Engineer: Which surface of the target does this antibody Fv cover? The target is a helix-hairpin-helix domain-containing protein from Dysosmobacter sp., possibly just one domain of it.

Target: MGKRIAAVMEALGIRQVSDLVGRDPEELYRQECLLKGFQEDRCALYVWRTAVYYAEHPEPEAEKLKWWHWKDRPYPPAKEGEQP

Starting design: VH: EVKLLESGPGLVQPSQTLSLTCTVSGFSLTNYLVSWVRQPPGKGLEWIAAIWSDGDTYYNSALKSRLSINRDTSKSQVFLKMNSLQTEDTAIYFCTRGGGGSPLYYWGPGTMVTVSS VL: DIQMTQSPPSLSASLGDKVTITCQASQDILLVLAWYQQKPGKAPRQLIRYASRLALGTPSRFSGSGSGRDFSFSISNVASEDIASYYCLQIFSDLTFGAGTKLEIK

Modelled complex:
């Protein structure tokens, strides 16, 4: 994680895990890409989903801490009328 | 060397559709965000639309109903269409690319579009 | 939609002055704000990113500060090459420019 990533996290107001509570991973990914000036690999989005899940769950499930769990699964989970 | 060059019709009539092309060189459209920004004469800047490296599109919500952004990655071109032109759409239209820690880092010279009957 | 209120719309300064431009966002945008300079007849250029960090090639007499909803941009020791319009840009949601501030040297 280089200086550029640390500056982006600071710009997004993220200094500790509790700052992720209530954040939208899709928005964080979009904002990261805009701040950097290029689009990150989609894996970065899956990592954001993992990080926000972790921050919001005091006793997280081990499977859900793996970023690839979130490859085809949004966080938070899909609402009524959206894909599961 | 990164370059962006806008081209368009110059003069169009109200109610017609604007078609603009941004031709890029020095990079692949599949790697960078490209945006359109306009500036009415003597006035400020307004972001219009963007197309991401994966082809996802974003539009200024106030203009979204009249806009379409597309691209041809094999020809290194990004296209902007704006329907239902009005005189208020008269502006210089810039094409931009992200980089350097900015979504709007490299800029073309812009192309003037005048909407007049 | 996030609105950016930029003040003042114009400034007249003497060489060597310090000038300050402000932007206020209609909602909290954290530090997700940049400042752009546009010289007459030219495309804009980013001077400051992330509210306070100088972009590559930005002279140190330029500075930015603020967070949340209230942001400031300053030029110390104003020079003739600083004749330009200046814009804030929020990139938190959509991209919204402030209305701009035209700087003239008297």
């Amino acid at each position: 994680m280089g200086k550029r990533i640390a500056a982006v996290m600071e710009a997004l107001g993220i200094r500790q895990v509790s700052d992720l509570v209530g954040r939208d991973p899709e928005e964080l990914y979009r904002q990261e890409c805009l701040l950097k000036g290029f689009q990150e690999d989609r894996c970065a989005l899956y990592v954001w989903r993992t990080a926000v899940y972790y921050a919001e769950h005091p006793e997280p499930e081990a499977e859900k801490l793996k970023w690839w769990h979130w490859k085809d699964r949004p966080y938070p989970p899909a609402k009524e009328g959206e894909q599961p | 060397e990164v370059k962006l060059l806008e081209s368009g019709p110059g003069l169009v009539q109200p109610s017609q559709t604007l078609s603009l092309t941004c031709t890029v060189s020095g990079f692949s459209l599949t790697n960078y965000l490209v945006s359109w920004v306009r500036q009415p004469p003597g006035k400020g800047l307004e972001w219009i639309a963007a197309i991401w490296s994966d082809g996802d599109t974003y539009y200024n919500s106030a203009l979204k109903s009249r806009l379409s952004i597309n691209r041809d990655t094999s020809k290194s071109q990004v296209f902007l269409k704006m329907n239902s032109l009005q005189t208020e759409d008269t502006a210089i239209y810039f094409c931009t690319r992200g980089g350097g820690g900015s979504p709007l880092y490299y800029w073309g010279p812009g192309t003037m579009v005048t909407v007049s009957s | 939609d996030i609105q950016m209120t930029q003040s003042p719309p114009s400034l007249s300064a003497s060489l060597g002055d310090k000038v300050t431009i402000t932007c206020q966002a209609s909602q909290d945008i954290l530090l997700v704000l940049a400042w752009y300079q546009q010289k007459p007849g030219k495309a804009p250029r980013q001077l400051i990113r992330y509210a306070s960090r100088l972009a590559l090639g930005t002279p140190s007499r330029f500075s930015g500060s603020g967070s949340g909803r209230d942001f400031s941009f300053s030029i110390s020791n104003v020079a003739s090459e600083d004749i330009a319009s200046y814009y804030c840009l929020q990139i938190f949601s959509d991209l919204t420019f402030g209305a701009g501030t035209k700087l003239e040297i008297k």

Analyst: It covers two helices and an adjoining loop. Numbering runs sequentially along each chain. VL lies over the target's Ala7 to Leu12, VH meets the loop from Gly37 to Gln39, and both share the helix carrying Leu34 and Leu35. Every structure and binding outcome here comes from computation, not measurement.

Engineer: What does VH S102M in CDR-H3 do?

Analyst: It comes out far behind in the prediction. Ser102 only grazes the target from Leu34 to Gly37, and with methionine there is no reliable model of the complex. The longer side chain may not fit where the loop approaches so closely.

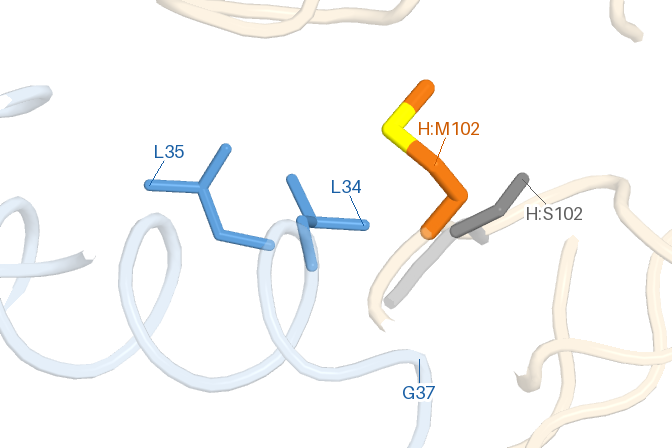
VH S102M beside target Leu34, Leu35 and Gly37, with the old side chain gray, the new one orange and target residues blue. Dashes in these pictures mark polar contacts in a single prediction; only those that persist from model to model count as bonds in the text.

Engineer: How about VH P103W with VL F92I, one in each CDR3?

Analyst: Predicted affinity is far lower. In the baseline, Pro103 rests on target Leu34, while Phe92 lies against target Gln31 and hydrogen-bonds to it through its backbone. The variant has no dependable binding arrangement, and the two substitutions cannot be judged separately.

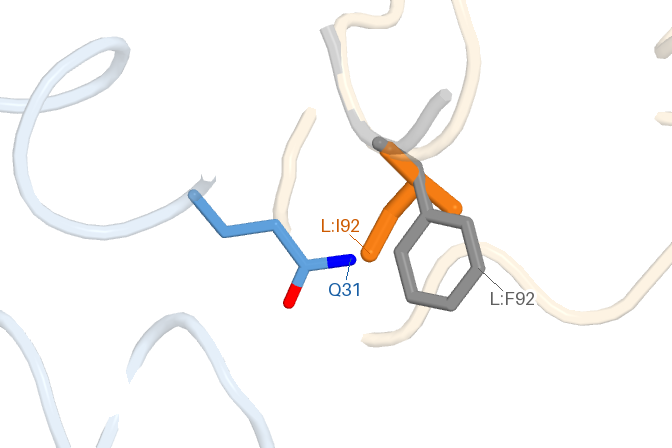
VL F92I with target Gln31.

Engineer: And VH L33I in CDR-H1?

Analyst: That is expected to help greatly, and it becomes the baseline. Leu33 hardly reaches target Leu34, whereas Ile33 packs against target Phe38, a contact VH Tyr32 gives up. VH Trp52 also gains packing on target Arg30. Isoleucine branches closer to the backbone, which probably places its hydrophobic bulk better against the phenyl ring.

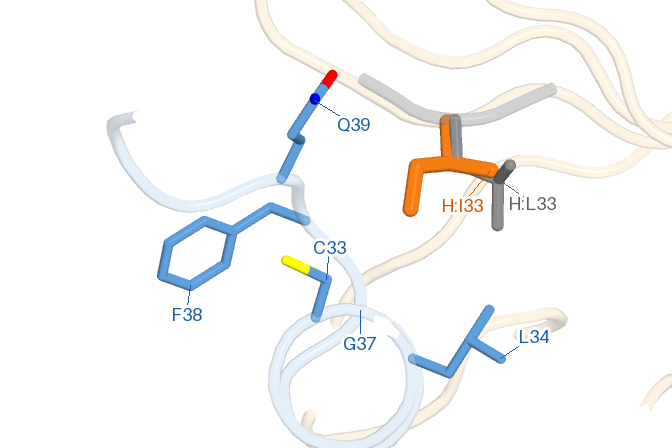
VH L33I with target Cys33, Leu34, Gly37, Phe38 and Gln39.

Engineer: What happens with VL Y50W in CDR-L2?

Analyst: The variant falls behind the baseline in the prediction. Both rings contact target Ala7 and Leu35 and hydrogen-bond to the Leu35 backbone. Tryptophan trades target Ala11 for Val8, and VL Arg53 loses its packing on Ala7. In these surroundings, the larger ring seems to shift contacts without improving the fit.

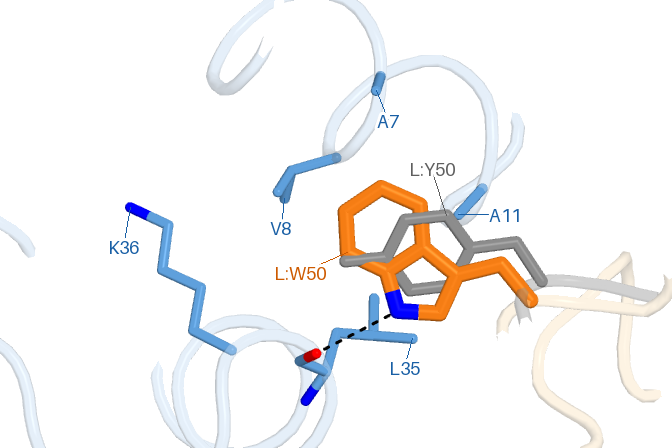
VL Y50W with target Ala7, Val8, Ala11, Leu35 and Lys36.

Engineer: What about VL V32A in CDR-L1?

Analyst: Predicted affinity is higher, so Ala32 is carried forward. Valine packs on target Leu35, which alanine only brushes, but VL Tyr50 now reaches target Val8. Meanwhile, VL Leu31 and Phe92 lose their backbone hydrogen bonds, and VL Ile91 leaves target Leu34. The contacts alone don't explain the gain, though a smaller residue may let Tyr50 settle better.

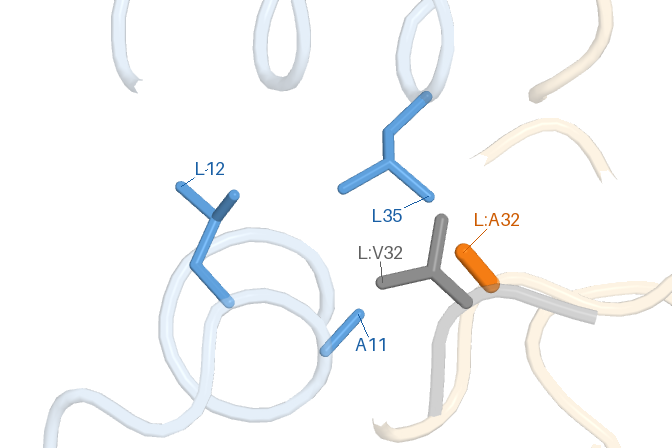
VL V32A with target Ala11, Leu12 and Leu35.

Engineer: How does its neighbor respond to VL L31Y?

Analyst: This substitution is expected to hurt. Leu31 covers target Glu10 and Ala11, while tyrosine keeps only Ala11, adding a backbone hydrogen bond there. VL Tyr50 loses target Val8, and VH Gly99 loses its backbone bond to target Gly37. The bulky ring may nudge the whole Fv out of position.

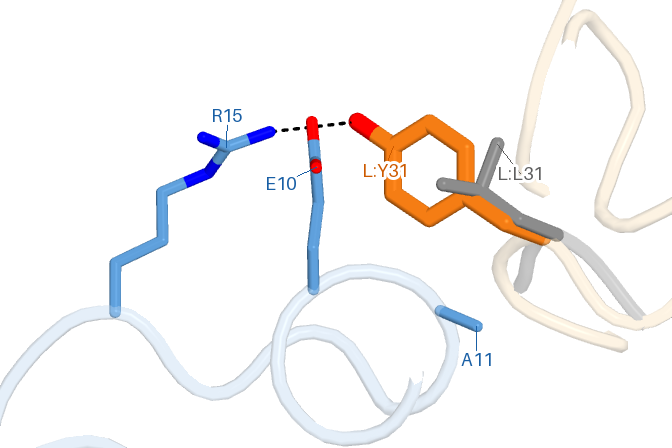
VL L31Y with target Glu10, Ala11 and Arg15.

Engineer: Take VH P103T together with VL I91M in CDR-L3.

Analyst: The pair trails far behind in the prediction. Threonine merely skims target Leu34, where proline sits firmly, and the bond between VH Gly99 and target Gly37 disappears. Met91 contacts target Leu35 just as isoleucine does. Losing proline's rigid ring is a plausible cause, but the variant doesn't isolate it.

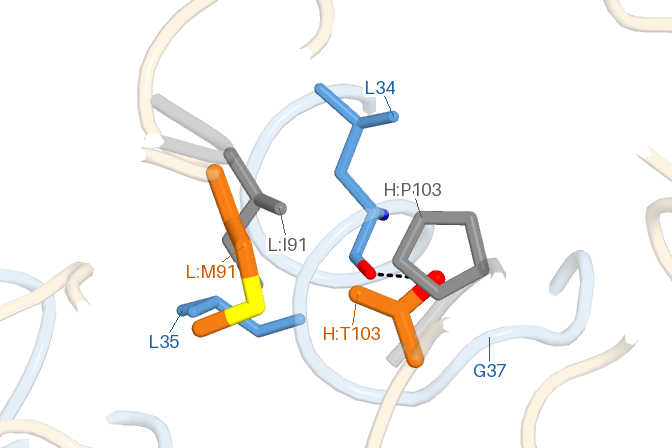
VH P103T and VL I91M with target Leu34, Leu35 and Gly37.

Engineer: What do VL L30R and L31V do together?

Analyst: They lower predicted affinity. Arg30 keeps leucine's contact with target Leu12 but puts a positive charge near target Arg23. The shorter Val31 holds target Ala11 without reaching Glu10, and VL Tyr50 slips off target Val8. Repulsion, reduced packing or both could be responsible.

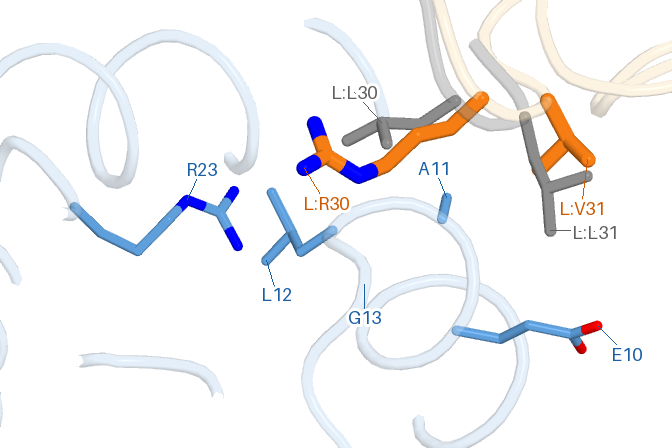
VL L30R and L31V with target Glu10, Ala11, Leu12, Gly13 and Arg23.

Engineer: Back in CDR-H1, what about VH I33S?

Analyst: It is expected to hurt badly. Ile33 packs on target Phe38, and with serine the complex cannot be modelled with confidence. A small polar group presumably cannot replace that hydrophobic contact. Since leucine also does worse than isoleucine, shape appears to matter as well.

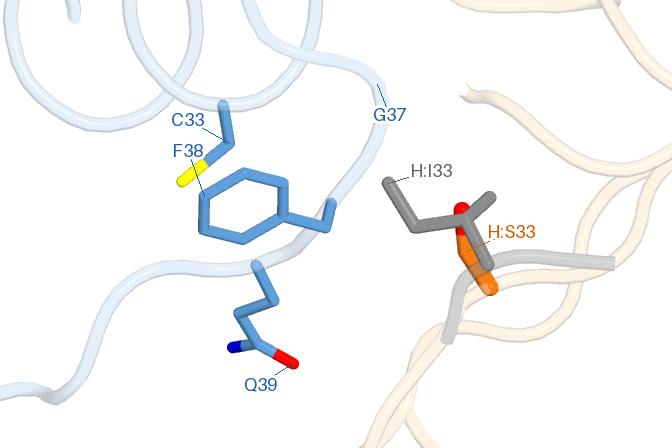
VH I33S, laid onto the earlier design's pose, with target Cys33, Gly37, Phe38 and Gln39.

Engineer: How does VL I91Y fare alone?

Analyst: It comes out behind in the prediction. Ile91 contacts target Leu35, and tyrosine adds Leu34, while the VL Ser93 backbone gains a hydrogen bond to target Arg30. However, VL Tyr50 loses target Val8. The ring may be too bulky to fit without displacing its neighbors.

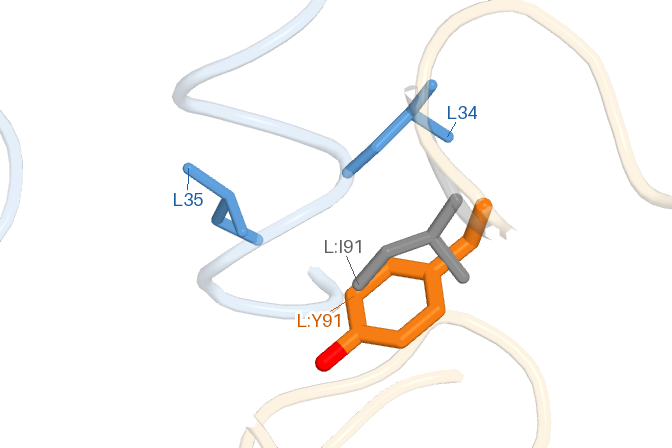
VL I91Y with target Leu34 and Leu35.

Engineer: And VH Y58S in CDR-H2?

Analyst: Predicted affinity drops sharply. Tyr58 lies against target Arg30, which serine can scarcely reach. VL Phe92 regains its backbone bond to target Gln31, but VL Arg49 moves near the like-charged target Arg4. An aromatic face suits arginine's long, flat-ended side chain, and removing it likely accounts for much of the loss.

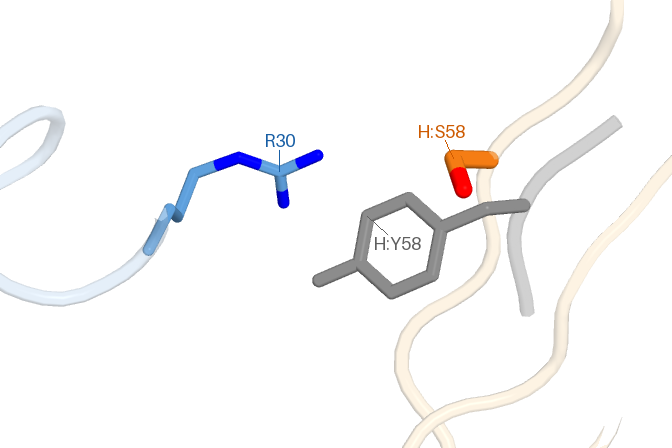
VH Y58S with target Arg30.

Engineer: What is the effect of VL S93P in CDR-L3?

Analyst: The prediction puts it far behind. Serine has only a glancing contact with target Leu34, while the proline backbone hydrogen-bonds to target Arg30. VL Ile91 regains Leu34, and VL Tyr50 loses target Val8. These changes don't explain so large a drop, though proline may strain the loop.

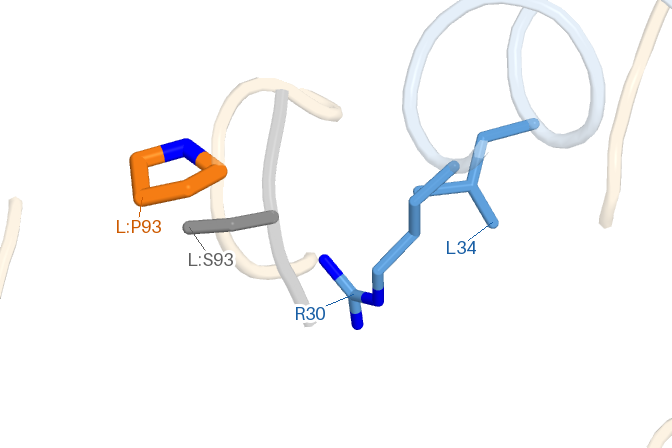
VL S93P with target Arg30 and Leu34.

Engineer: Consider VH Y32N in CDR-H1 with VH P103A.

Analyst: Together they are expected to hurt greatly. Pro103 sits on target Leu34, and Tyr32 can touch target Phe38, though not consistently across the models. No trustworthy complex emerges for the variant. Every replacement of Pro103 so far accompanies a large predicted loss, but always alongside another substitution.

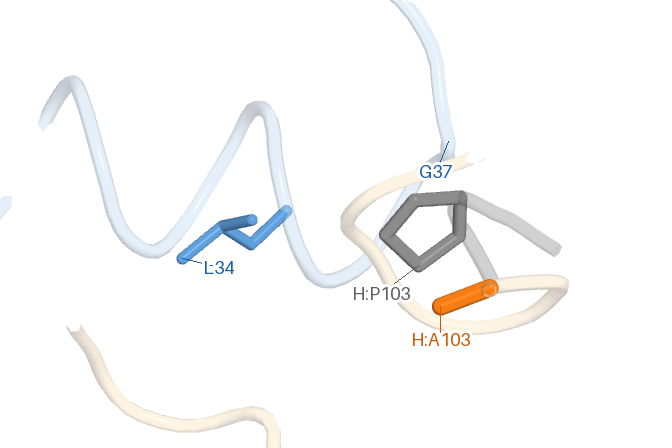
VH P103A with target Leu34 and Gly37.

Engineer: What about VL L30Y combined with VL Y50W?

Analyst: This variant comes out ahead in the prediction and becomes the baseline. Tyr30 extends leucine's contact with target Leu12 to Gly13 and Arg23. Trp50 keeps tyrosine's contacts with target Ala7, Val8, Ala11 and Leu35, including the hydrogen bond. VL Phe92 gains target Leu12, and VL Leu31 recovers its backbone bond to Ala11 but leaves Glu10. VL Arg53 loses Ala7 and its salt bridge to Glu10.

Engineer: Why would Y50W appear in a gain now?

Analyst: Tyr30's broader coverage may outweigh a cost, or Ala32 may now leave room for tryptophan. No variant separates those possibilities.

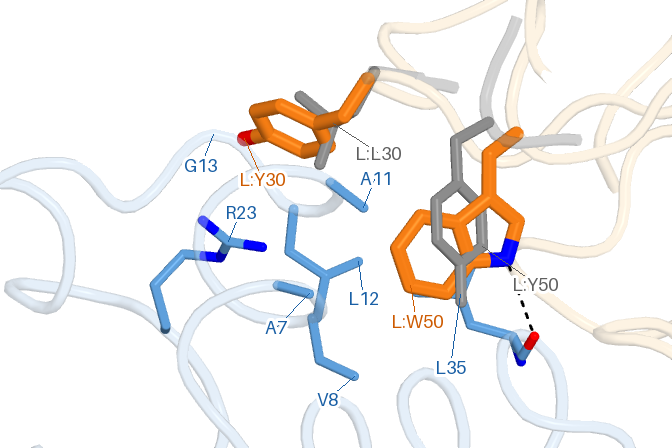
VL Y50W and L30Y with target Ala7, Val8, Ala11, Leu12, Gly13, Arg23 and Leu35.

Engineer: How does VH Y32N do with VL L31Q?

Analyst: Predicted affinity is about the same, so the baseline stays. Neither residue at VH 32 holds a lasting target contact, and VL Gln31 preserves leucine's packing and backbone bond with target Ala11. VH Ser53 exchanges a hydrogen bond to target Gln39 for packing. This tolerance suggests that P103A drives the earlier loss with Y32N, although the baselines differ.

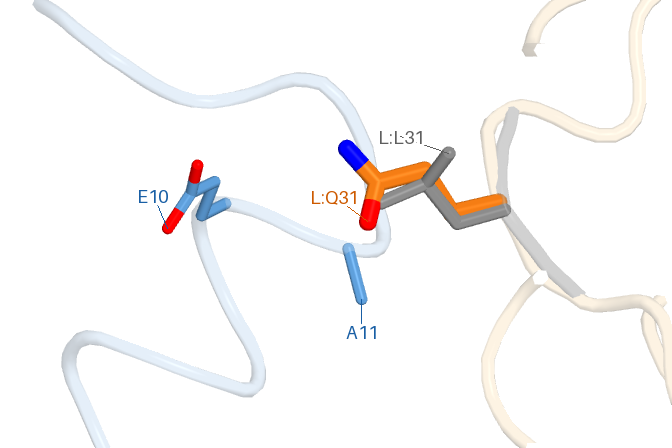
VL L31Q with target Glu10 and Ala11.

Engineer: And VL Y30G with VL W50Y?

Analyst: Predicted affinity is much lower. Glycine gives up target Leu12, Gly13 and Arg23 and just grazes Ala11. Tyr50 retains only its Leu35 packing and hydrogen bond, though VL Leu31 regains target Glu10. Because Tyr50 covers the first helix well in earlier baselines, the missing side chain at VL 30 is the likelier cause.

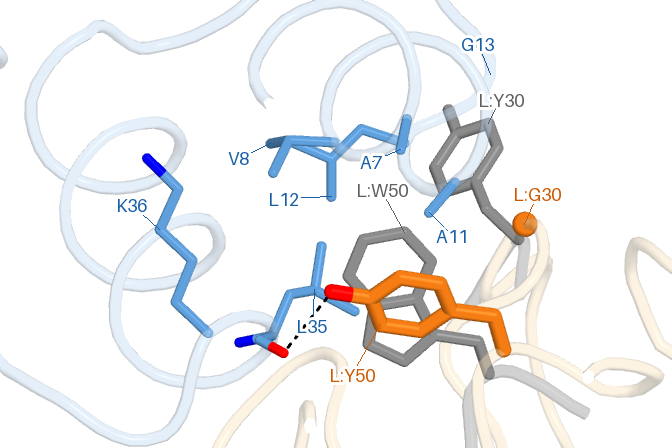
VL W50Y and Y30G with target Ala7, Val8, Ala11, Leu12, Gly13, Leu35 and Lys36.

Engineer: Which design is best overall?

Analyst: The one carrying VH L33I with VL L30Y, V32A and Y50W. It comes out far ahead of the start in the prediction, with a confidently modelled interface.

Final design: VH: EVKLLESGPGLVQPSQTLSLTCTVSGFSLTNYIVSWVRQPPGKGLEWIAAIWSDGDTYYNSALKSRLSINRDTSKSQVFLKMNSLQTEDTAIYFCTRGGGGSPLYYWGPGTMVTVSS VL: DIQMTQSPPSLSASLGDKVTITCQASQDIYLALAWYQQKPGKAPRQLIRWASRLALGTPSRFSGSGSGRDFSFSISNVASEDIASYYCLQIFSDLTFGAGTKLEIK

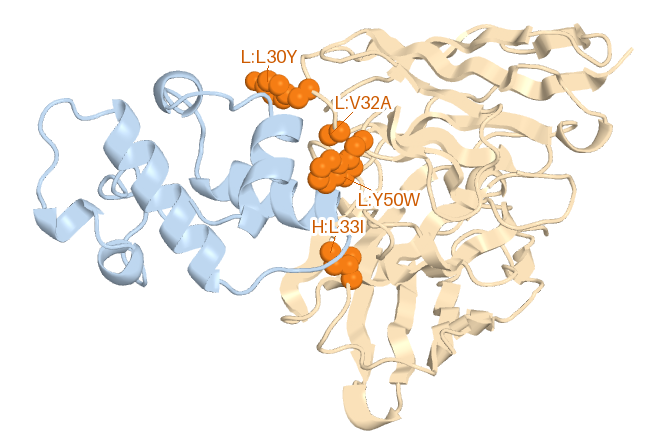
The whole final complex, with the target pale blue, the binder pale orange and side chains that differ from the start as orange spheres.

Engineer: So what does this target want from a binder?

Analyst: The predictions favor closely fitted hydrophobic and aromatic side chains. In VH, that means branched Ile33 on target Phe38, Tyr58 on target Arg30 and probably Pro103 on target Leu34. VH Trp52, Ser53 and Asp54 hold target Gln39, and VH Gly99 bonds to target Gly37, though none is varied here.

In VL, they favor aromatics at 30 and 50 over the first helix, a small residue at 32, and aliphatic Ile91 against target Leu34 and Leu35. VL 31 accepts leucine or, apparently, glutamine.

They argue against small replacements at VH 33 and 58, methionine at VH 102, tyrosine at VL 31 or 91, and proline at VL 93. Less certainly, they disfavor glycine at VL 30 or a positive charge there near target Arg23.